Biochemist: The target is a STAS domain-containing protein from Streptacidiphilus: MNHDQDRDRLSAPHSPGAGQPGTCTCETPPGGVLLYRLRGDHLGSIDFDKPLDGFRAVLVDFTDAGFFGSTALDALLGLRLDAQENGLPVHISAPPPLAARVLQLTGADTLFPRHASLDEALSALT

The starting design is a 66-residue minibinder: NLEELEEIIKNAEKIIKKIAKFLKKEYKKYKKEGKGEEILKLKRIFVKLSFEIMEYFDELEKELKN

Predicted structure:
Amino acid sequence: MNHDQDRDRLSAPHSPGAGQPGTCTCETPPGGVLLYRLRGDHLGSIDFDKPLDGFRAVLVDFTDAGFFGSTALDALLGLRLDAQENGLPVHISAPPPLAARVLQLTGADTLFPRHASLDEALSALT
Amino acid sequence: NLEELEEIIKNAEKIIKKIAKFLKKEYKKYKKEGKGEEILKLKRIFVKLSFEIMEYFDELEKELKN
Repeated sequence: MNHDQDRDRLSAPHSPGAGQPGTCTCETPPGGVLLYRLRGDHLGSIDFDKPLDGFRAVLVDFTDAGFFGSTALDALLGLRLDAQENGLPVHISAPPPLAARVLQLTGADTLFPRHASLDEALSALT
Repeated sequence: NLEELEEIIKNAEKIIKKIAKFLKKEYKKYKKEGKGEEILKLKRIFVKLSFEIMEYFDELEKELKN
């Protein structure tokens, strides 16, 4: 079975997969939350480029993400540092089990308040 | 074989936890001397490398189960 639910198109190997390239979209739900939605396979870096000014929290949602590689994880760590400099927490919702496990093993899980779903995260933040 | 790989993974997880504890201790020590930033850079690299290793193990385990 495919890793990303539906990867039946041919594309470059080891990048965002056929038909399921990695995307990161930014949304601004009510309550001062900067929401990044991750979809597809993220084997490379992620551009978290929205200015943080005017927000009270950042939320990164993995609900529709496929593979989440180490370079993408490093981008998430960079976002956390930027948010810390601006006094903002960074929450994550629906993280992939392997990523959650590695964050726990390394002690980096304390950097990211974790929620089981996007709806739970938004309820907690708004 | 799969059983041998699973034991290797358990040992790697133990080593990762030990390194994490070591870096936490060194950060607290070096922060008091104004040198904590270098330890934080090492921790970031450590987290990334730990993820790479565990991703590799996950793929290898899937291959051996078939």

Where do they meet?

Structural biologist: The binder's two helices cover a largely hydrophobic target patch including Leu73, Leu77, Leu98, Val102, Leu105 and Thr106, with Ser70, Asp74 and Arg101 as polar partners. Every structure and binding outcome here is computed, not measured.

Biochemist: Binder Lys48 touches target Ser70 and Asp74, Glu52 hydrogen-bonds to that serine, and Met54 meets target Val102. Would you expect glutamine in place of both Lys48 and Glu52, with valine in place of Met54, to loosen the binder's hold?

Structural biologist: Yes, the predicted hold loosens greatly. The valine still meets target Val102, but the Ser70 hydrogen bond and position 48's contact with Asp74 disappear, which may explain the loss. The starting sequence remains the working design.

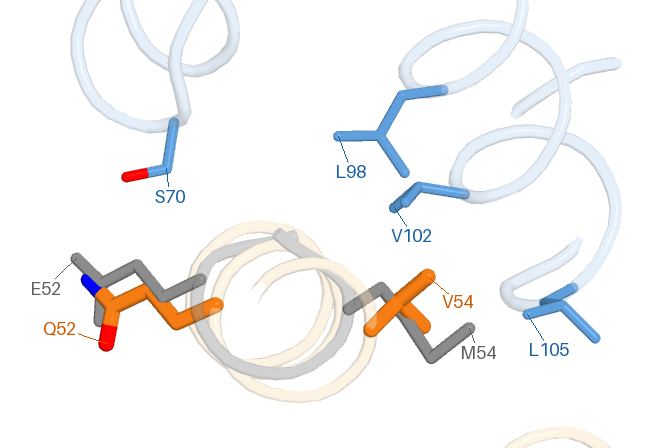
Valine in place of Met54 and glutamine in place of Glu52 near target Ser70 and Val102, with old side chains gray, new ones orange and target residues blue. Only one of the repeated predictions is pictured each time, with dashes for its possible hydrogen bonds; the text goes by what most predictions agree on, which may be fewer bonds.

Biochemist: Binder Ser50 grazes target Val102 and Thr106. What affinity change is expected for valine in place of Ser50, with tyrosine in place of Lys48 and threonine in place of Glu52, both beside target Ser70?

Structural biologist: A large predicted decrease. Val50 packs more closely, but the same polar contacts go, and extra packing apparently cannot compensate.

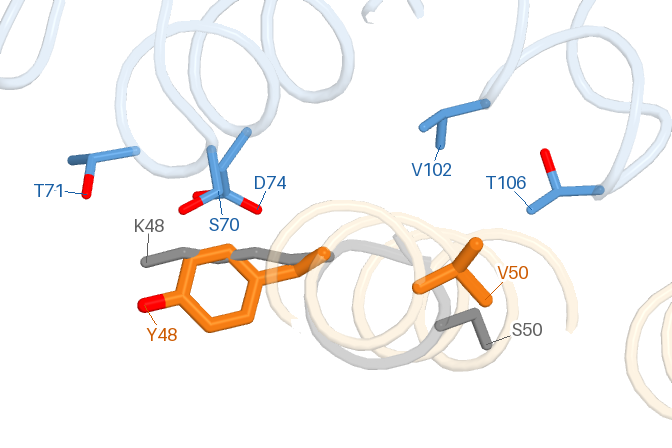
Tyrosine in place of Lys48 and valine in place of Ser50, near target Ser70, Asp74 and Val102.

Biochemist: Binder Phe51 nestles among target Phe68, Gly69, Ser70, Leu73, Ala99 and Val102, while Lys43 brushes target Thr106 and Gly107. Briefly: valine in place of Lys43, aspartate in place of Ser50, tryptophan in place of Phe51, and binding?

Structural biologist: Severely impaired in the prediction, with no reliable placement of the binder. A charge beside hydrophobic surface and a bulkier ring are both suspects.

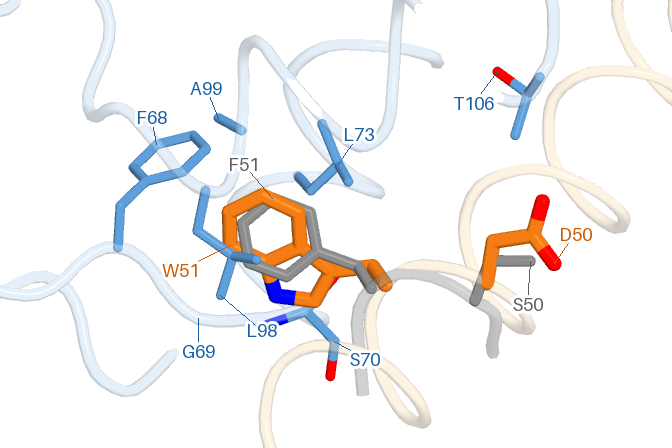
Tryptophan in place of Phe51 and aspartate in place of Ser50, near target Phe68, Leu73 and Thr106.

Biochemist: Binder Phe46 rests on target Thr106. Would glutamine in place of Phe46, lysine in place of Glu52 and arginine in place of Met54 loosen the hold?

Structural biologist: Yes, the modelled hold weakens sharply, and the arrangement becomes uncertain. Making two hydrophobic contact residues polar probably contributes.

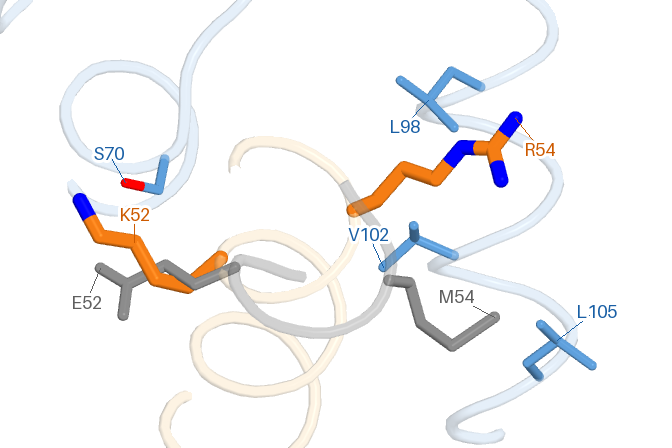
Arginine in place of Met54 and lysine in place of Glu52, near target Ser70 and Val102.

Biochemist: Binder Glu13 forms a salt bridge with target Arg101 and touches Leu105. How should affinity change with lysine in place of Glu13, asparagine in place of Ser50 and leucine in place of Phe51?

Structural biologist: A steep decrease is predicted, without a dependable complex. Lysine might repel target Arg101, and leucine might underfill the ring's space.

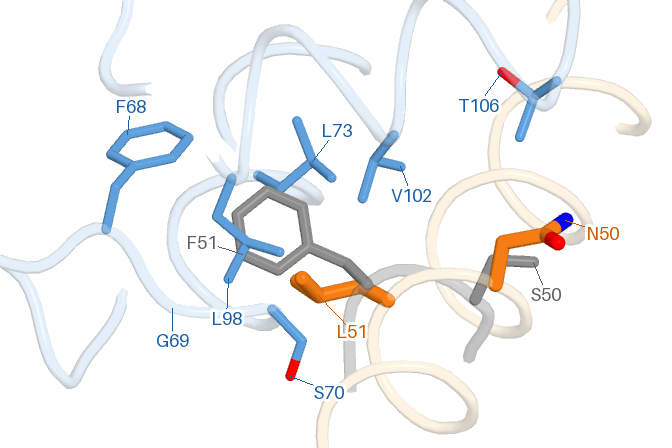
Leucine in place of Phe51 and asparagine in place of Ser50, near target Leu73, Val102 and Thr106.

Biochemist: Binder Lys17 lies on target Leu105, near the likewise positive Arg101. What do valine in place of Lys17, aspartate in place of Glu52 and leucine in place of Met54 do to binding?

Structural biologist: Essentially nothing, by prediction, so the working design stays. Val17 keeps the leucine contact without the charge opposition, and Asp52 retains the hydrogen bond to target Ser70. Lighter packing by binder Leu54 may offset any benefit.

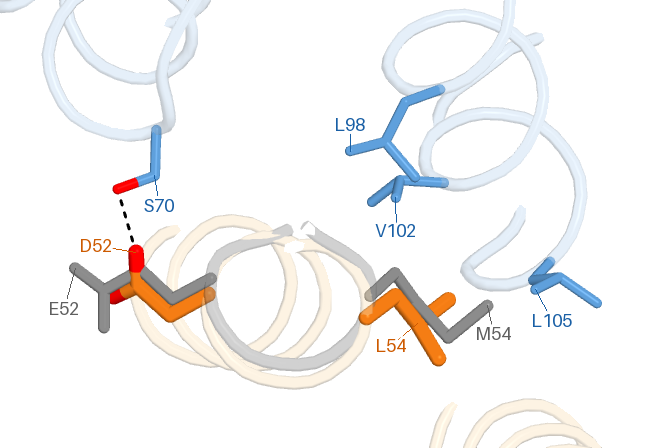
Leucine in place of Met54 and aspartate in place of Glu52, near target Ser70 and Val102.

Biochemist: Binder Lys43 only skims the target, and Glu59 and Lys62 have no lasting contact. Would glutamine in place of Lys43, methionine in place of Glu59 and leucine in place of Lys62 loosen the hold?

Structural biologist: No, the predicted hold is about the same, plausibly because none of the new side chains engages the target. They are not kept.

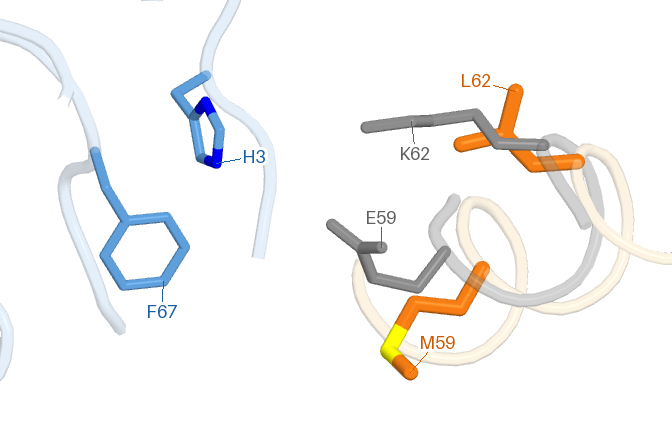
Leucine in place of Lys62 and methionine in place of Glu59, with target His3 and Phe67.

Biochemist: Unlike Lys17 and Phe51, binder Lys14 has no regular target partner. What is the expected affinity change for glutamate in place of Lys14, valine in place of Lys17 and histidine in place of Phe51?

Structural biologist: A large computed decrease. A more polar ring could contribute, but no trustworthy structure emerges to show the cause.

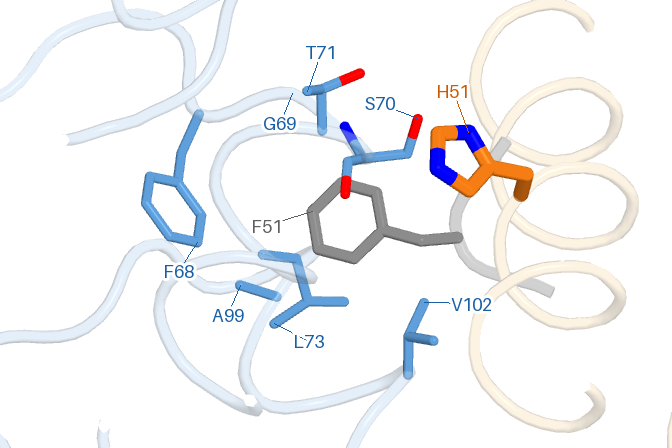
Histidine in place of Phe51, overlaid on the working design's pose, near target Phe68, Leu73 and Val102.

Biochemist: Binder Ala20 touches target Thr106, and Glu55 touches target Leu98. Briefly: glycine in place of Ala20, asparagine in place of Glu55, arginine in place of Lys62, and binding?

Structural biologist: No appreciable effect is predicted, and none is adopted. Asn55 keeps its neighbour, Gly20 makes lighter contact and Arg62 finds no partner, so the interface seems little disturbed.

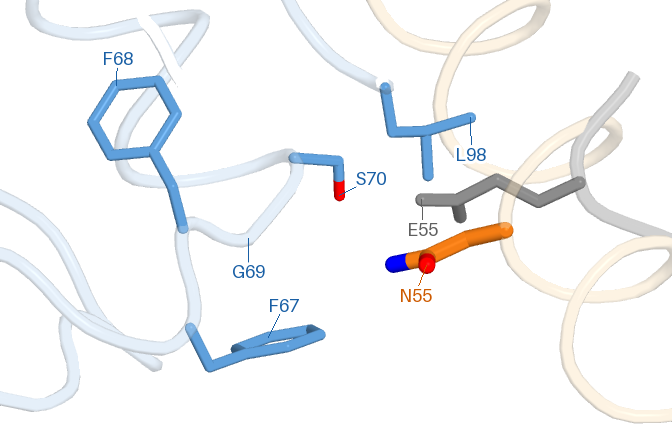
Asparagine in place of Glu55, near target Phe67 and Leu98.

Biochemist: Binder Ile16 meets target Leu105, and Val47 sits against target Leu77 and Thr106. Would valine in place of Ile16, threonine in place of Val47 and glutamate in place of Lys48 loosen the hold?

Structural biologist: Yes, drastically, in a prediction that leaves the binder's position unresolved. Glutamate may repel target Asp74, while threonine may suit the hydrophobic patch poorly.

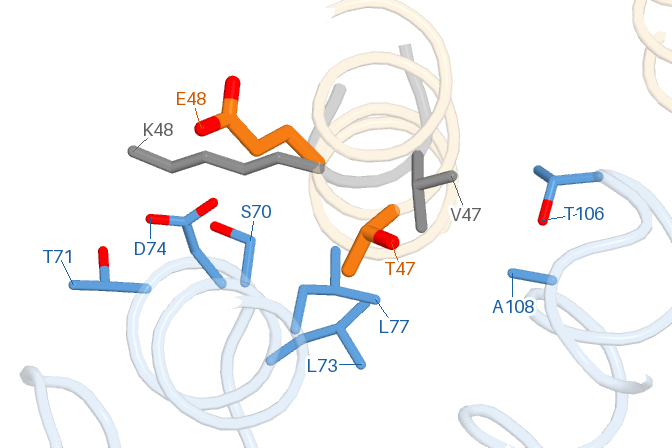
Threonine in place of Val47 and glutamate in place of Lys48, overlaid on the working design's pose, near target Asp74 and Leu77.

Biochemist: Binder Glu13 and Lys17 both neighbour target Arg101. What affinity change is expected for arginine in place of each, plus tryptophan in place of Phe51?

Structural biologist: A large predicted drop. Trp51 keeps the old ring's contacts and adds target Leu98, but Arg13 turns a salt bridge into a meeting of like charges, a plausible cause.

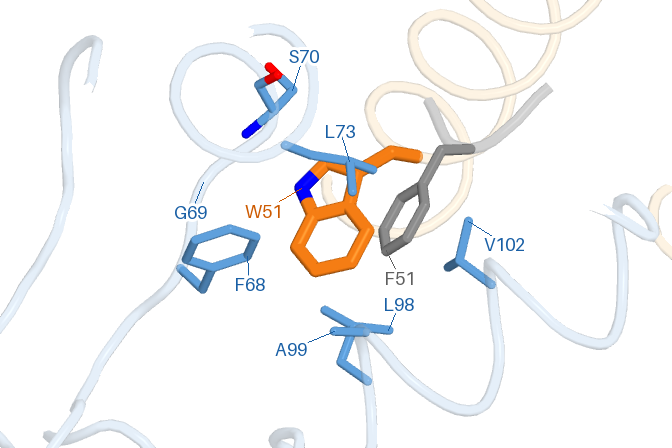
Tryptophan in place of Phe51, near target Phe68, Leu73 and Leu98.

Biochemist: Back at the contacts with target Leu105, Leu73 and Leu98: glycine in place of Lys17, leucine in place of Phe51, lysine in place of Glu55, and binding?

Structural biologist: Predicted binding suffers badly, and no convincing complex forms. Glycine may destabilize the first helix, and leucine gives up the broad aromatic face.

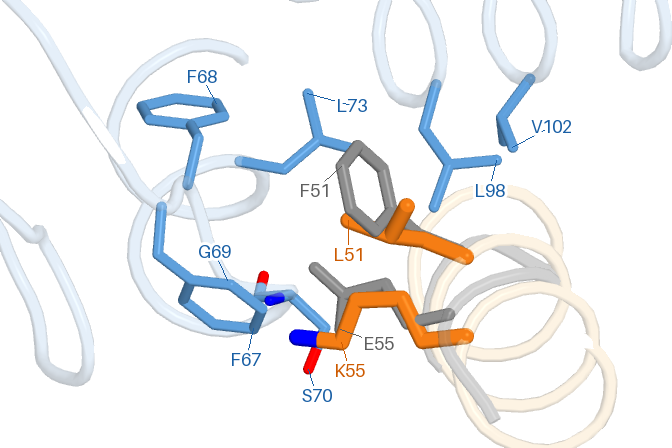
Leucine in place of Phe51 and lysine in place of Glu55, near target Phe67, Leu73 and Leu98.

Biochemist: Binder Arg44 grips target Asp74 through a salt bridge and a backbone hydrogen bond, and leans on Leu77. Would tyrosine in place of Arg44, glutamine in place of Lys48 and threonine in place of Glu52 loosen the hold?

Structural biologist: Yes, it is predicted to be far looser, with no settled orientation. Removing the charged partners of target Asp74 and Ser70 together is the likely reason.

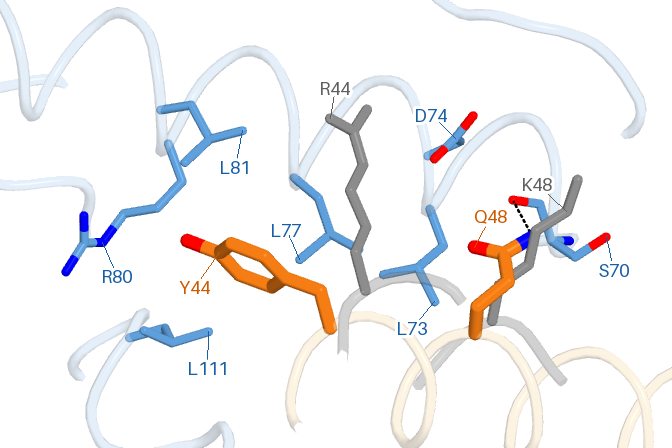
Tyrosine in place of Arg44 and glutamine in place of Lys48, near target Ser70, Asp74 and Leu77.

Biochemist: What happens to expected affinity with proline in place of Glu13 and phenylalanine in place of Lys17, both on target Leu105, plus alanine in place of Ser50?

Structural biologist: Computed affinity falls steeply. Pro13 loses the salt bridge and may distort its helix. Phe17 only grazes target Leu105, while Ala50 keeps the serine's faint contacts.

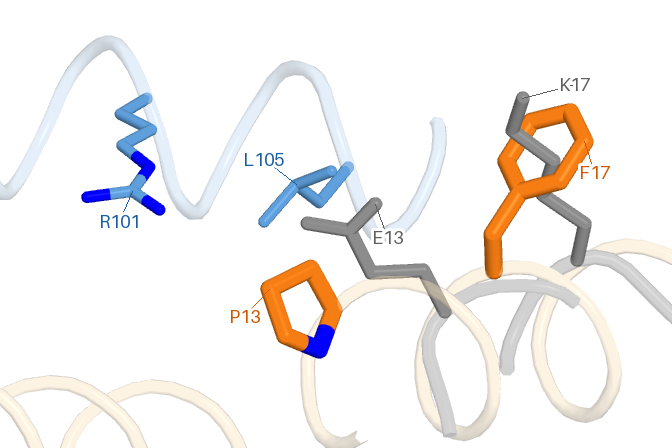
Proline in place of Glu13 and phenylalanine in place of Lys17, near target Arg101 and Leu105.

Biochemist: Binder Leu40, like Glu59, lacks a stable contact, while Lys17 sits near target Arg101. Briefly: valine in place of Lys17, isoleucine in place of Leu40, methionine in place of Glu59, and binding?

Structural biologist: Predicted binding improves, and this becomes the working design. Val17 stays on target Leu105, Ile40 just reaches target Leu81, and Met59 remains unengaged. Relieving repulsion may help, but Val17 also appears in designs that do not improve, so it cannot take sole credit.

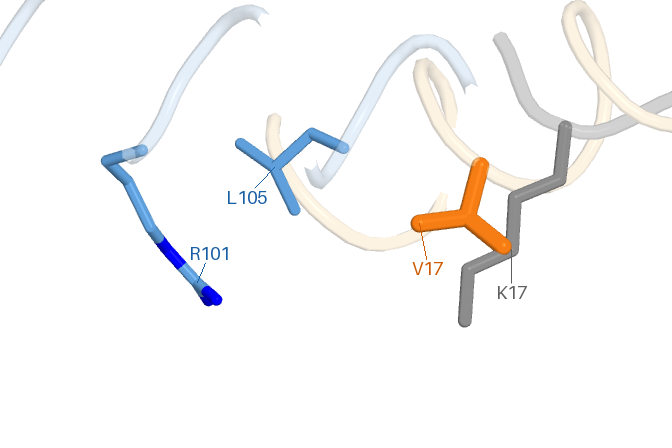
Valine in place of Lys17, near target Arg101 and Leu105.

Biochemist: In this working design, Lys10 and Lys43 have no consistent partners, and Ser50 still brushes target Val102 and Thr106. Would glutamate in place of Lys10, histidine in place of Lys43 and alanine in place of Ser50 loosen the hold?

Structural biologist: No, the predicted hold tightens, and all three join the working design. His43 hydrogen-bonds to the backbone of target Thr106 and rests against Ala108. That is the likeliest contribution, though not isolated, since Glu10 and Ala50 add no contacts.

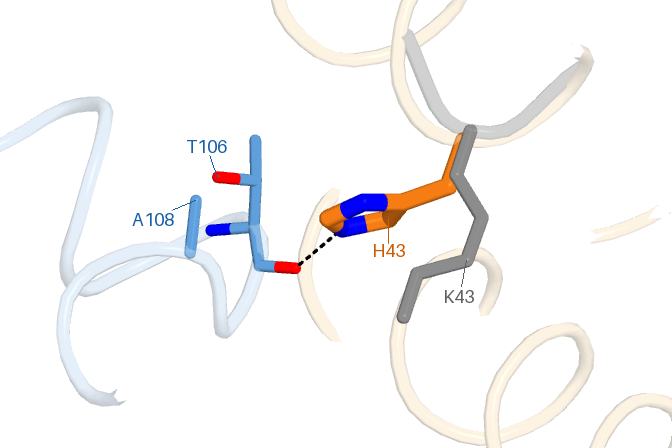
Histidine in place of Lys43, near target Thr106 and Ala108.

Biochemist: Binder Ile40 skims target Leu81, Lys48 spans target Ser70 and Asp74, and the binder's terminal Asn66 has no partner. How should affinity change with leucine in place of Ile40, tryptophan in place of Lys48 and aspartate in place of Asn66?

Structural biologist: A large decrease is predicted, so the working design stands. Trp48 hydrogen-bonds to target Ser70 but leaves Asp74, and neither Leu40 nor Asp66 engages. Losing positive charge near target Asp74 probably matters.

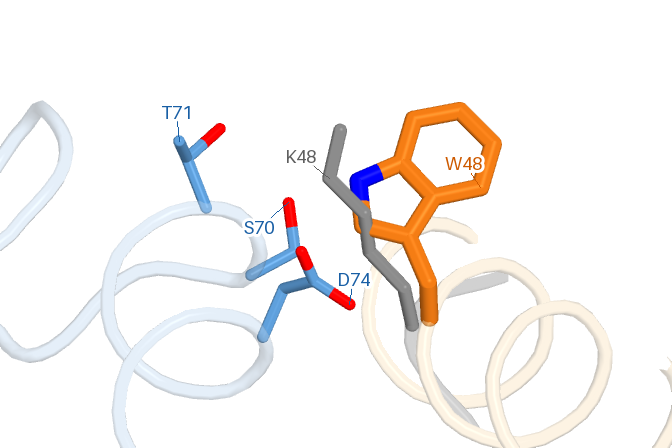
Tryptophan in place of Lys48, near target Ser70, Thr71 and Asp74.

Biochemist: Binder Phe51 now also touches target Leu98, Lys62 grazes target Ala12, and binder Lys65 has no partner. Briefly: histidine in place of Phe51, arginine in place of Lys62, glutamate in place of Lys65, and binding?

Structural biologist: No real effect is predicted, and they are not kept. His51 retains much of the packing and hydrogen-bonds to the backbone of target Phe68, perhaps offsetting its polarity. Arg62 makes only glancing contacts, and Glu65 nothing steady. Histidine's earlier poor showing may therefore depend on the surrounding sequence.

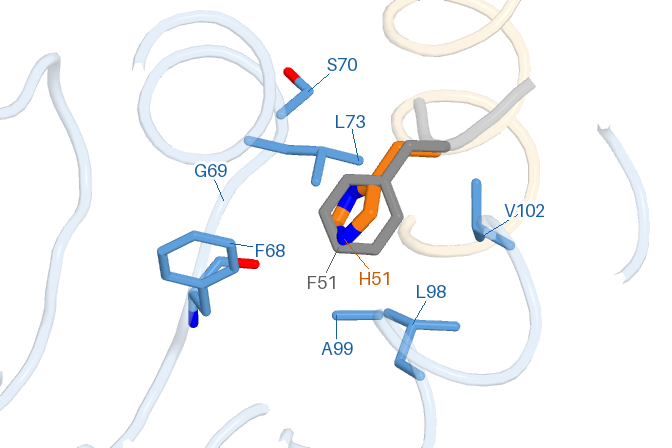
Histidine in place of Phe51, near target Phe68, Leu73 and Val102.

Biochemist: Which design comes out best overall?

Structural biologist: The predictions favor the one carrying Glu10, Val17, Ile40, His43, Ala50 and Met59: NLEELEEIIENAEKIIVKIAKFLKKEYKKYKKEGKGEEIIKLHRIFVKLAFEIMEYFDMLEKELKN

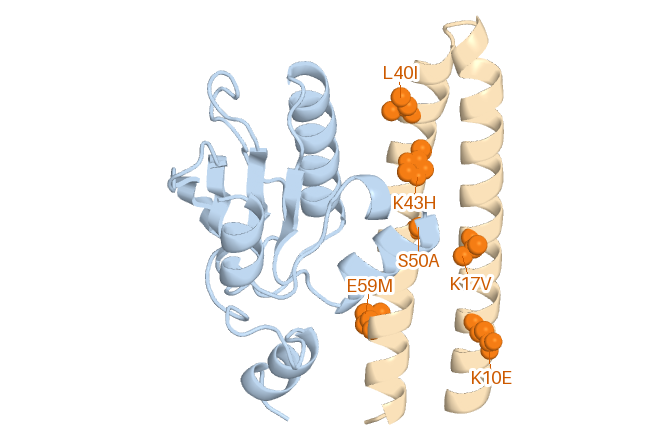
The whole final complex, with the target pale blue, the binder pale orange and side chains that differ from the start as orange spheres.

Biochemist: So what does this target want from a binder?

Structural biologist: The substitutions come in groups, so individual preferences are inferences. The predictions favor a hydrophobic centre, with binder Ile16, Val17, Ala20, Phe46, Val47 and Met54 covering target Leu77, Val102, Leu105 and Thr106. Binder position 51 suits a modest aromatic ring: phenylalanine or, in one setting, histidine.

Around that centre they favor matched polar partners: Glu13 for target Arg101, Arg44 and Lys48 for target Asp74, an acidic residue at 52 for target Ser70, and His43 for the backbone of target Thr106. They disfavor designs that replace Lys48, put positive charge or proline at 13, enlarge position 50, or make positions 46, 47 and 54 polar.